Student: What is the target, and where does the binder sit?

Tutor: It is a Fic family protein from Francisella orientalis. The site is mostly helical and mixes hydrophobic and charged side chains. All structures and binding outcomes here are computed, not measured.

Student: The target sequence is: MLEIRNAIKVYDTFNTLNYKSEEDFIKTHLLLMTGLVDEIGCYRSGSVDVMFGSDVIHVAPLSKKLPHLMSDLFNWISNIDEHPLISSCIFHYEFEFIHPFADGNGRMGRLWQSLILS

The starting minibinder, of 68 residues, is: MELPKTIEELADLVLEVWAEFLEEAPGRDGDESPEEVREVIVAQLEELKDFPPDFLDYRGSFHFPFFV

A model of the two together, with the target as the first chain:
């Protein structure tokens, strides 16, 4: 199954990933989503709604704001002096709030929180 | 700092730090209430605890540090 094969490839590189690196983050999305969707390894160009259950929480930020928002988030996680249990939760929440990928945000959020905790 | 023993306690501590994050991210638009943020964080932690990333199922168990 392609999803599982992609996850195995990501696992094989897991020890080399730097959770502070936005470049590693985007490359990981590419590896994880290859062959599953079209818009991979890059932030979305369109609009999306962020959902909680069946309710729309908010309209995700405009795609033109994504480079700035994601750079600020990675700057924050790279410099914060806080316990990883707490900082990883904030990263996961804020990442899902920004919702920067067209697809795969849920998997990336869980994966990256796990990486910060590792 | 006291480490929380439950997901709910962790979410409460996360909210305190999250307010500081917002001060450092002035370009971030949002009007979610603390209650809405807490619900999302709790849900994210519950999902992570119960359903770790797919690749971890192949190489070993993922151990979440808190017991609910």
């Amino acid at each position: 199954m392609l999803e599982i094969r992609n996850a195995i490839k990501v696992y094989d590189t897991f020890n080399t990933l730097n959770y502070k690196s936005e470049e590693d983050f985007i490359k990981t999305h590419l590896l994880l989503m290859t062959g599953l969707v079209d818009e991979i390894g890059c932030y979305r160009s369109g609009s999306v709604d962020v959902m909680f259950g069946s309710d729309v929480i908010h309209v995700a930020p405009l795609s033109k704001k994504l480079p700035h928002l994601m750079s600020d988030l990675f700057n924050w996680i790279s410099n914060i002096d806080e316990h990883p249990l707490i900082s990883s939760c904030i990263f996961h929440y804020e990442f899902e709030f920004i919702h920067p990928f067209a697809d795969g945000n849920g998997r990336m959020g869980r994966l990256w929180q796990s990486l910060i905790l590792s | 700092m006291e480490l929380p023993k439950t997901i709910e306690e962790l979410a409460d501590l996360v909210l305190e730090v999250w307010a500081e994050f917002l001060e450092e991210a002035p370009g971030r638009d949002g009007d979610e209430s603390p209650e809405e943020v807490r619900e999302v964080i709790v849900a994210q932690l519950e999902e992570l605890k119960d359903f770790p990333p797919d690749f971890l199922d192949y190489r070993g168990s993922f151990h979440f540090p808190f017991f609910v």

Each mutant is compared with the best design so far, the reference. What happens with lysine in place of the binder's Met1, lysine in place of Arg28 and histidine in place of Arg59?

Tutor: All lie in loops. Met1 touches target His83 and Ile86, Arg28 forms a salt bridge with target Glu94 and rests on Phe97, and Arg59 has no stable partner. The mutant is predicted to bind far more weakly. It has no reliable placement, and no single change can be blamed.

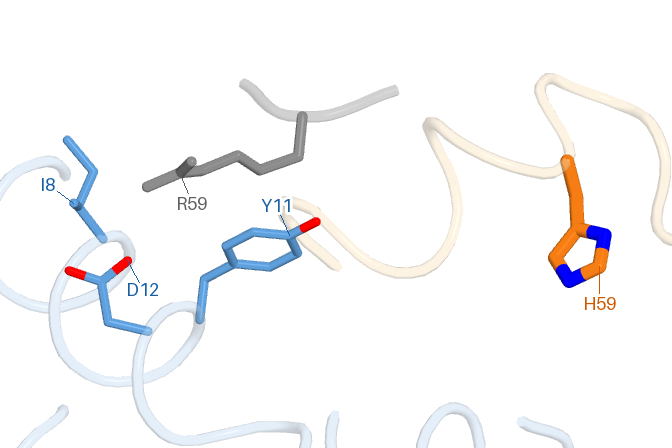
Histidine in place of Arg59, overlaid on the reference pose near target Ile8, Tyr11 and Asp12, with the old side chain gray, the new orange and the target's residues blue. In every panel, a dashed line is a polar contact in that particular model; the discussion ignores those that don't recur across predictions.

Student: And glutamine in place of Glu47?

Tutor: Glu47, in the second helix, makes a salt bridge with target Arg110. Predicted binding is about the same. The neutral glutamine only grazes Arg110, suggesting that this charge pair adds little.

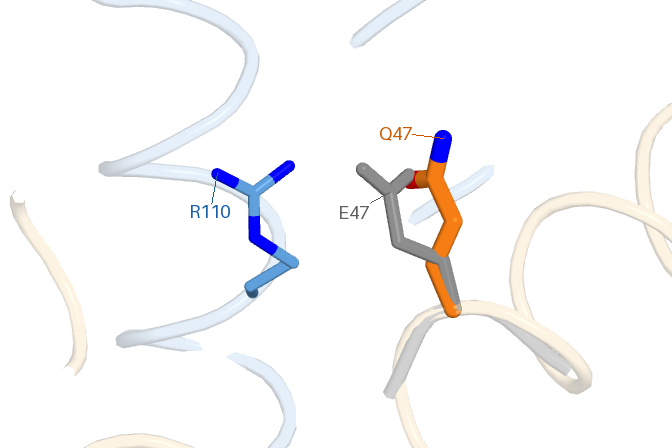
Glutamine in place of Glu47, beside target Arg110.

Student: What about glutamate in place of Arg59?

Tutor: This loop arginine has no lasting target contact, and the calculation is indifferent to reversing its charge. Glutamate finds no partner either. Elsewhere, binder Phe64 gains contact with target Leu117, while binder Glu47 stops packing against target Arg110.

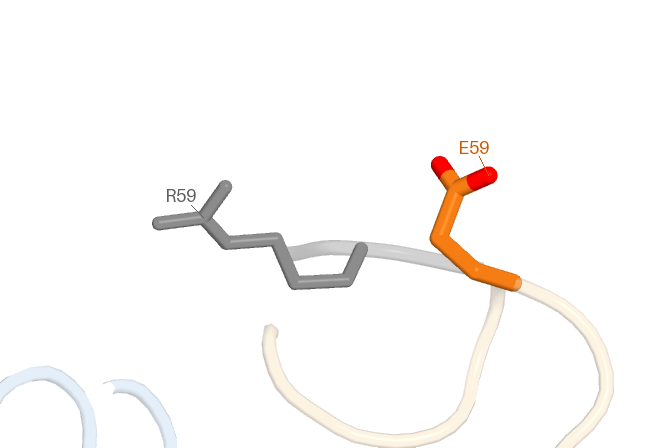
Glutamate in place of Arg59, with the old binder overlaid on the new pose.

Student: Serine in place of Pro65?

Tutor: Pro65 sits in the binder's tail without a regular target partner. Predicted binding hardly moves. Serine also stays unengaged, so proline's rigidity seems unnecessary here.

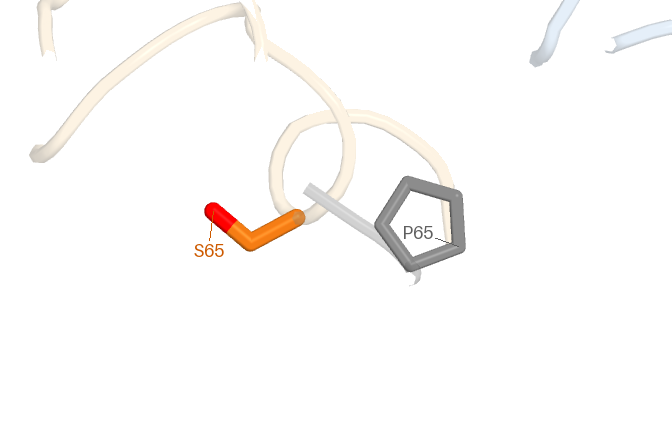
Serine in place of Pro65, with the old binder overlaid on the new pose.

Student: How does asparagine in place of Arg28 fare?

Tutor: Arg28 pairs with target Glu94 and lies against Phe97. This mutant is strongly disfavored by the calculation, and no dependable pose emerges. Short, neutral asparagine probably cannot replace a side chain that both reaches the acid and covers the aromatic ring.

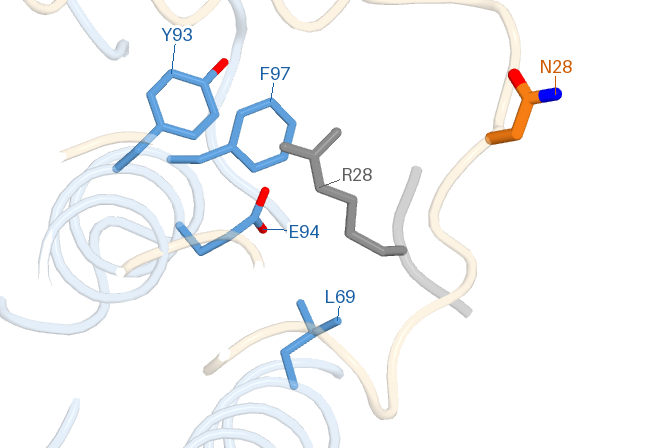
Asparagine in place of Arg28, overlaid on the reference pose near target Leu69, Tyr93, Glu94 and Phe97.

Student: And leucine in place of Phe55?

Tutor: Phe55, in a loop, just brushes target Tyr11. Predicted binding is essentially unchanged. Leucine holds no consistent contact, so the ring was probably contributing little.

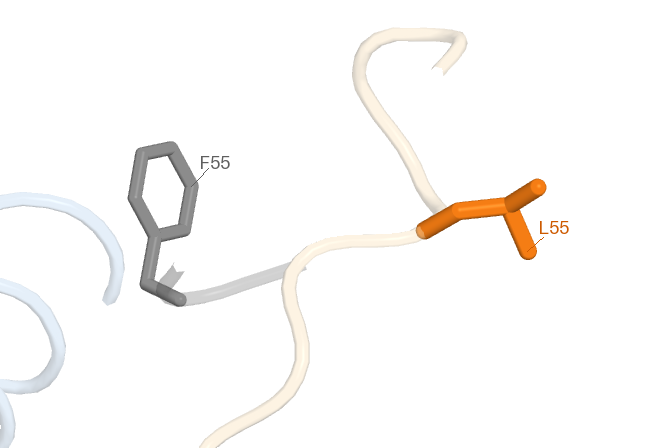
Leucine in place of Phe55, with the old binder overlaid on the new pose.

Student: What about tyrosine in place of Asp29?

Tutor: Asp29, in the loop between the helices, forms a salt bridge with target Lys65. The mutant is predicted to bind more weakly. Tyrosine finds no partner and the binder shifts. Its Trp18 loses a hydrogen bond to target Glu94, its Val17 leaves target Ile90, its Phe21 trades target Leu73 for Ile80, and its Phe64 reaches target Leu117. The charge pair may help hold the binder in position.

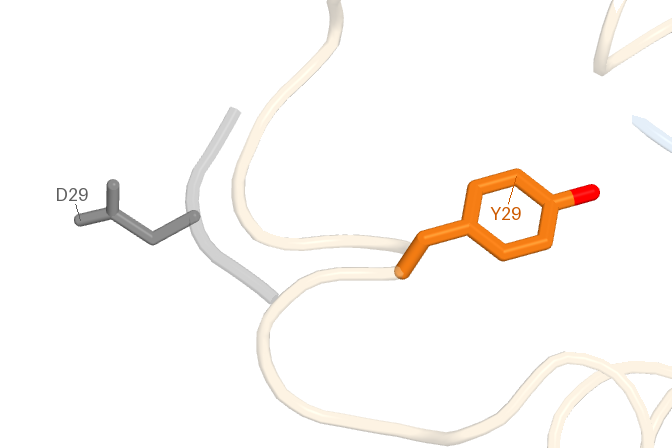
Tyrosine in place of Asp29, with the old binder overlaid on the new pose.

Student: Leucine in place of Phe62?

Tutor: Phe62, in the tail, rests on target Ser114. The calculation has no clear preference. Leucine lets that contact go, and binder Asp54 comes near the like-charged target Glu3, apparently at little cost.

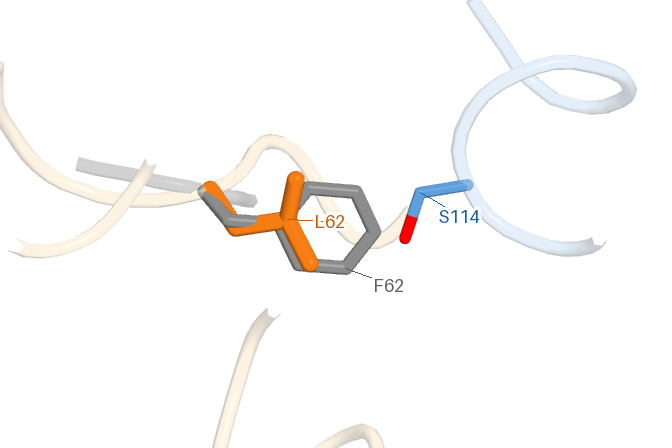
Leucine in place of Phe62, near target Ser114.

Student: What of isoleucine in place of Leu3, glycine in place of Arg28 and threonine in place of Asp29?

Tutor: Leu3, in the opening loop, touches target His83, while Arg28 and Asp29 pair with target Glu94 and Lys65. The mutant is predicted to bind much more weakly, with no trustworthy pose. Removing both charges is a plausible cause, though the isoleucine's share is unknown.

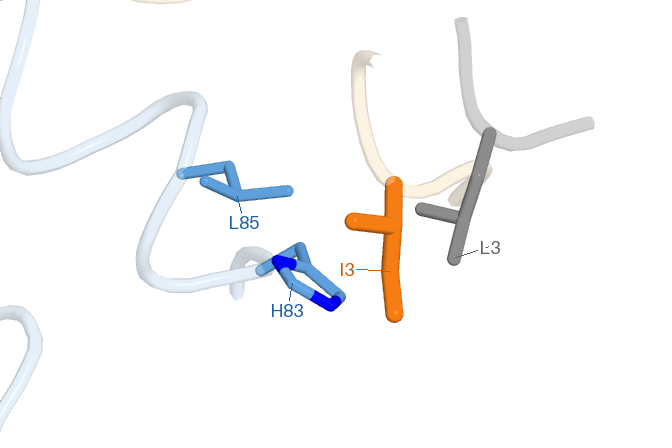
Isoleucine in place of Leu3, overlaid on the reference pose near target His83 and Leu85.

Student: And glutamate in place of Asp54, serine in place of Phe55 and phenylalanine in place of Leu56?

Tutor: In this loop, Asp54 has no stable partner, and the other two skim target Tyr11. The combination is heavily disfavored by the calculation, and its placement is uncertain. Such faint original contacts do not explain the result.

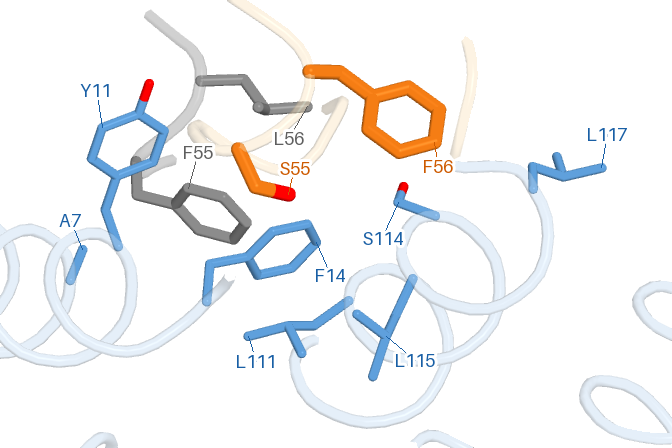
Phenylalanine in place of Leu56 and serine in place of Phe55, overlaid on the reference pose near target Tyr11, Ser114 and Leu117.

Student: How about glutamine in place of Leu3, lysine in place of Trp18 and methionine in place of Glu24?

Tutor: Leu3 touches target His83. In the first helix, Trp18 lies against target Ile90 and Tyr93 and hydrogen-bonds to Glu94, while Glu24 grazes target Trp76. The mutant is predicted to bind more weakly. Lysine keeps tryptophan's neighbors and makes a salt bridge with Glu94, methionine still grazes Trp76, and glutamine loses His83. The pose moves, taking binder Phe21 off target Ile90. The new salt bridge seemingly cannot offset the lost packing.

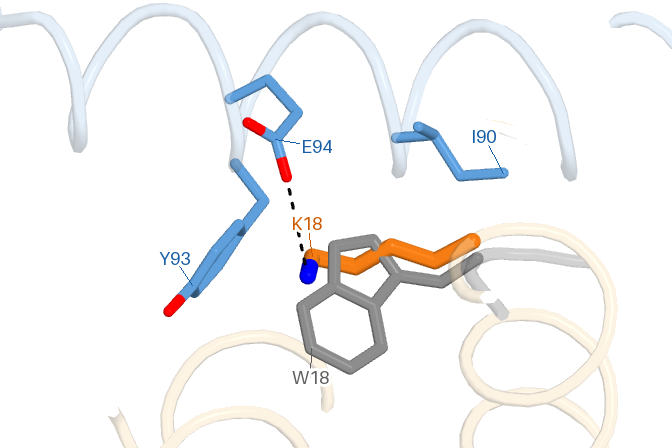
Lysine in place of Trp18, beside target Ile90, Tyr93 and Glu94.

Student: And isoleucine in place of Val14, arginine in place of Leu45 and histidine in place of Pro53?

Tutor: Val14, in the first helix, nestles against target Ile86, Cys89 and Ile90. Leu45, in the second, also meets Cys89, and the loop's Pro53 brushes target Ser114. The mutant is predicted to bind far more weakly and cannot be placed reliably. Extra bulk and charge may not suit this hydrophobic patch, but the changes are not separated.

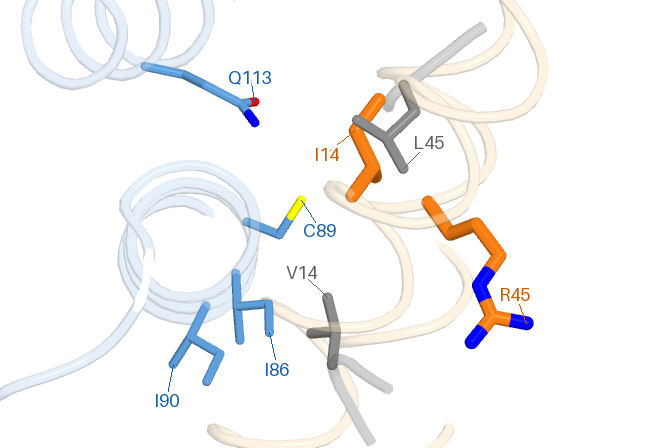
Isoleucine in place of Val14 and arginine in place of Leu45, overlaid on the reference pose near target Ile86, Cys89, Ile90 and Gln113.

Student: Glutamate in place of Asp29?

Tutor: Asp29 pairs with target Lys65. Predicted binding stays level. Glutamate preserves the salt bridge that tyrosine loses, suggesting that charge matters more here than exact length.

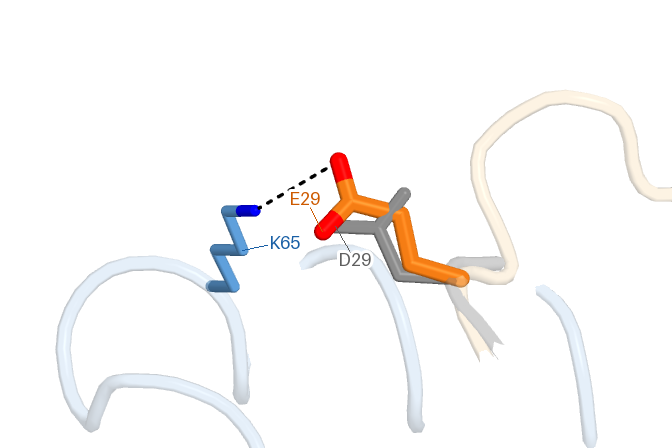
Glutamate in place of Asp29, beside target Lys65.

Student: What about glutamate in place of Ala43?

Tutor: Ala43, in the second helix, touches target Phe52. The calculation rates the two designs alike. Glutamate only skims target Gly53, and binder Glu47 loses its packing against target Arg110, so neither original contact looks decisive.

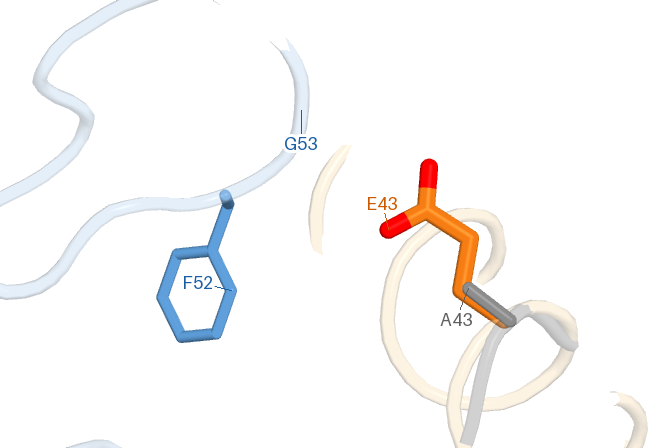
Glutamate in place of Ala43, near target Phe52 and Gly53.

Student: And leucine in place of Arg28, valine in place of Glu32 and lysine in place of Arg59?

Tutor: Arg28 engages target Glu94 and Phe97. Glu32, in the same loop, hydrogen-bonds to target Tyr93, touches Phe97 and sits near the like-charged Glu94. Arg59 is unengaged. The mutant is strongly disfavored by the calculation. Leucine keeps Phe97 without the salt bridge, and valine scarcely reaches either ring. Lysine meets target Tyr11 and pairs with Asp12. The binder shifts, gaining contacts through its Phe51 and Phe64 but losing some through Val17, Trp18 and Phe21. Gains along the tail apparently cannot repay losses around target Glu94.

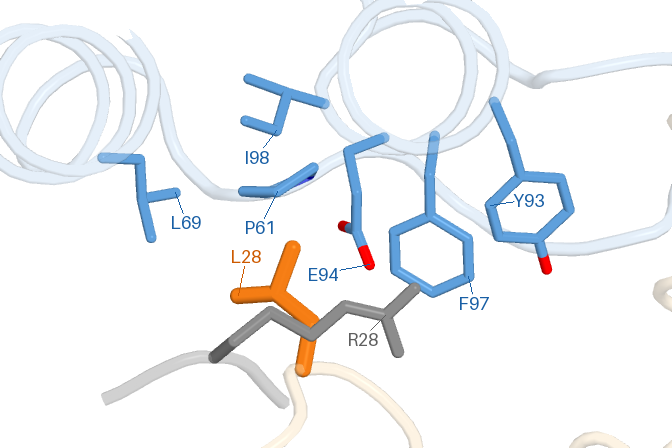
Leucine in place of Arg28, near target Leu69, Tyr93, Glu94 and Phe97.

Student: Phenylalanine in place of Val37?

Tutor: Val37, in the second helix, sits against target Tyr93. The mutant is predicted to bind much more weakly, and no convincing pose appears. There is probably too little room for the ring.

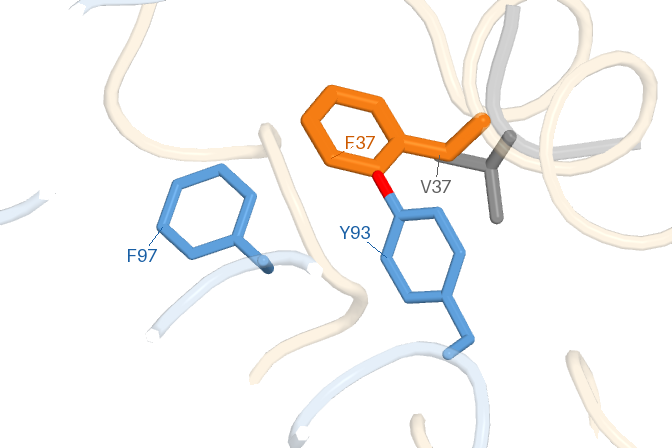
Phenylalanine in place of Val37, overlaid on the reference pose near target Tyr93 and Phe97.

Student: And isoleucine in place of Gln44?

Tutor: Gln44, also in the second helix, touches target His92. The mutant is predicted to bind more tightly and replaces the starting design as the reference. Isoleucine contacts both His92 and target Tyr93. As the pose adjusts, binder Glu36 and Glu39 reach target Val56 and Gly53 respectively, while binder Phe21 leaves target Ile90. A branched hydrophobic side chain likely suits the two rings better than a polar amide.

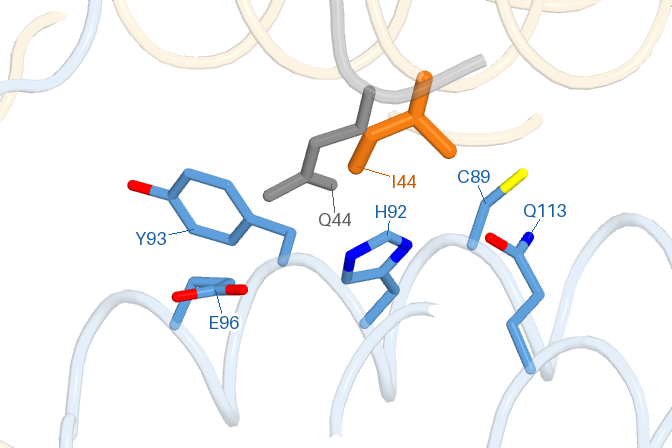
Isoleucine in place of Gln44, near target Cys89, His92 and Tyr93.

Student: What about serine in place of Met1, tyrosine in place of Phe55 and tyrosine in place of Phe66?

Tutor: All are in loops. In the new reference, Met1 brushes target Glu82 and Ile86, Phe55 has no regular partner, and Phe66 makes a backbone hydrogen bond with target Arg110. The mutant is favored by the calculation and becomes the reference. Ser1 and Tyr55 hold no lasting contacts, Tyr66 merely grazes target Arg107, and the recent contacts of binder Glu36 and Glu39 disappear. This does not explain the gain, and no single change can take the credit.

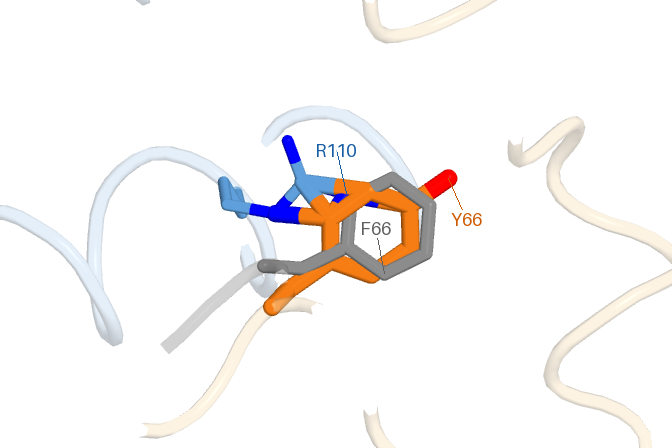
Tyrosine in place of Phe66, near target Arg110.

Student: And isoleucine in place of Val14, glutamate in place of Phe21 and glutamine in place of Arg28?

Tutor: Val14 meets target Ile86, Cys89 and Ile90. Phe21, on the same helix, lies against target Leu73, Trp76 and Glu94. Arg28 pairs with Glu94 and touches target Leu69 and Phe97. The mutant is predicted to bind far more weakly, with no credible placement. Putting an acid near Glu94 while removing its positive partner could cause repulsion, though the individual effects are unresolved.

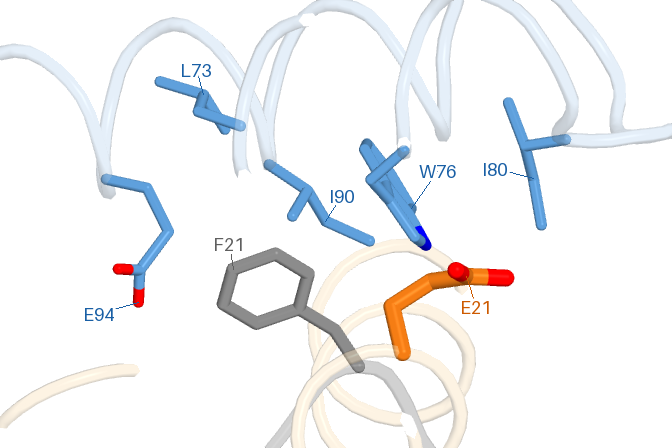
Glutamate in place of Phe21, overlaid on the reference pose near target Leu73, Trp76, Ile90 and Glu94.

Student: Which design comes out best overall?

Tutor: The one carrying Ser1, Ile44, Tyr55 and Tyr66. It is predicted to bind more tightly than the start, with a confidently modelled interface. Its sequence is: SELPKTIEELADLVLEVWAEFLEEAPGRDGDESPEEVREVIVAILEELKDFPPDYLDYRGSFHFPYFV

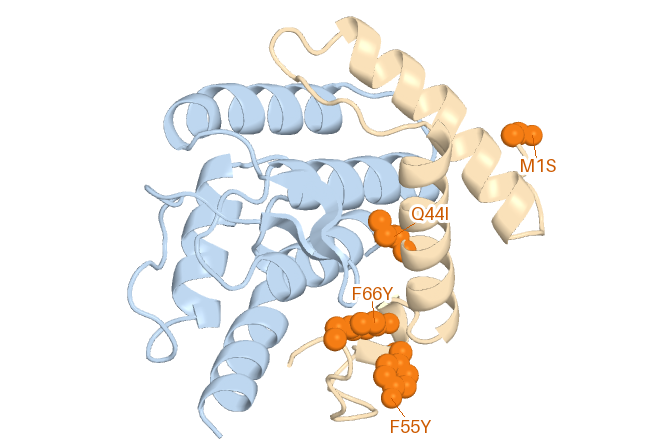
The final complex, with the target pale blue, the binder pale orange and the changed side chains as orange spheres.

Student: So what does this target want from a binder?

Tutor: The predictions favor two helices presenting hydrophobic side chains. On the first, Val14, Val17, Trp18 and Phe21 cover the region of target Ile86, Ile90 and Trp76, with the tryptophan also hydrogen-bonding to target Glu94. On the second, compact Val37 and branched Ile44 meet target Tyr93, and Leu45 meets target Cys89. Between the helices, they favor arginine at binder position 28 for target Glu94 and Phe97, and either acid at 29 for target Lys65.

They disfavor replacing binder Arg28, putting a large ring at 29 or 37, and combinations that bring charge into the hydrophobic face. The single changes at binder positions 43, 47, 55, 59, 62 and 65 make little predicted difference, but altering 54 to 56 together is strongly disfavored, so sparse contact does not guarantee that a stretch is free to change.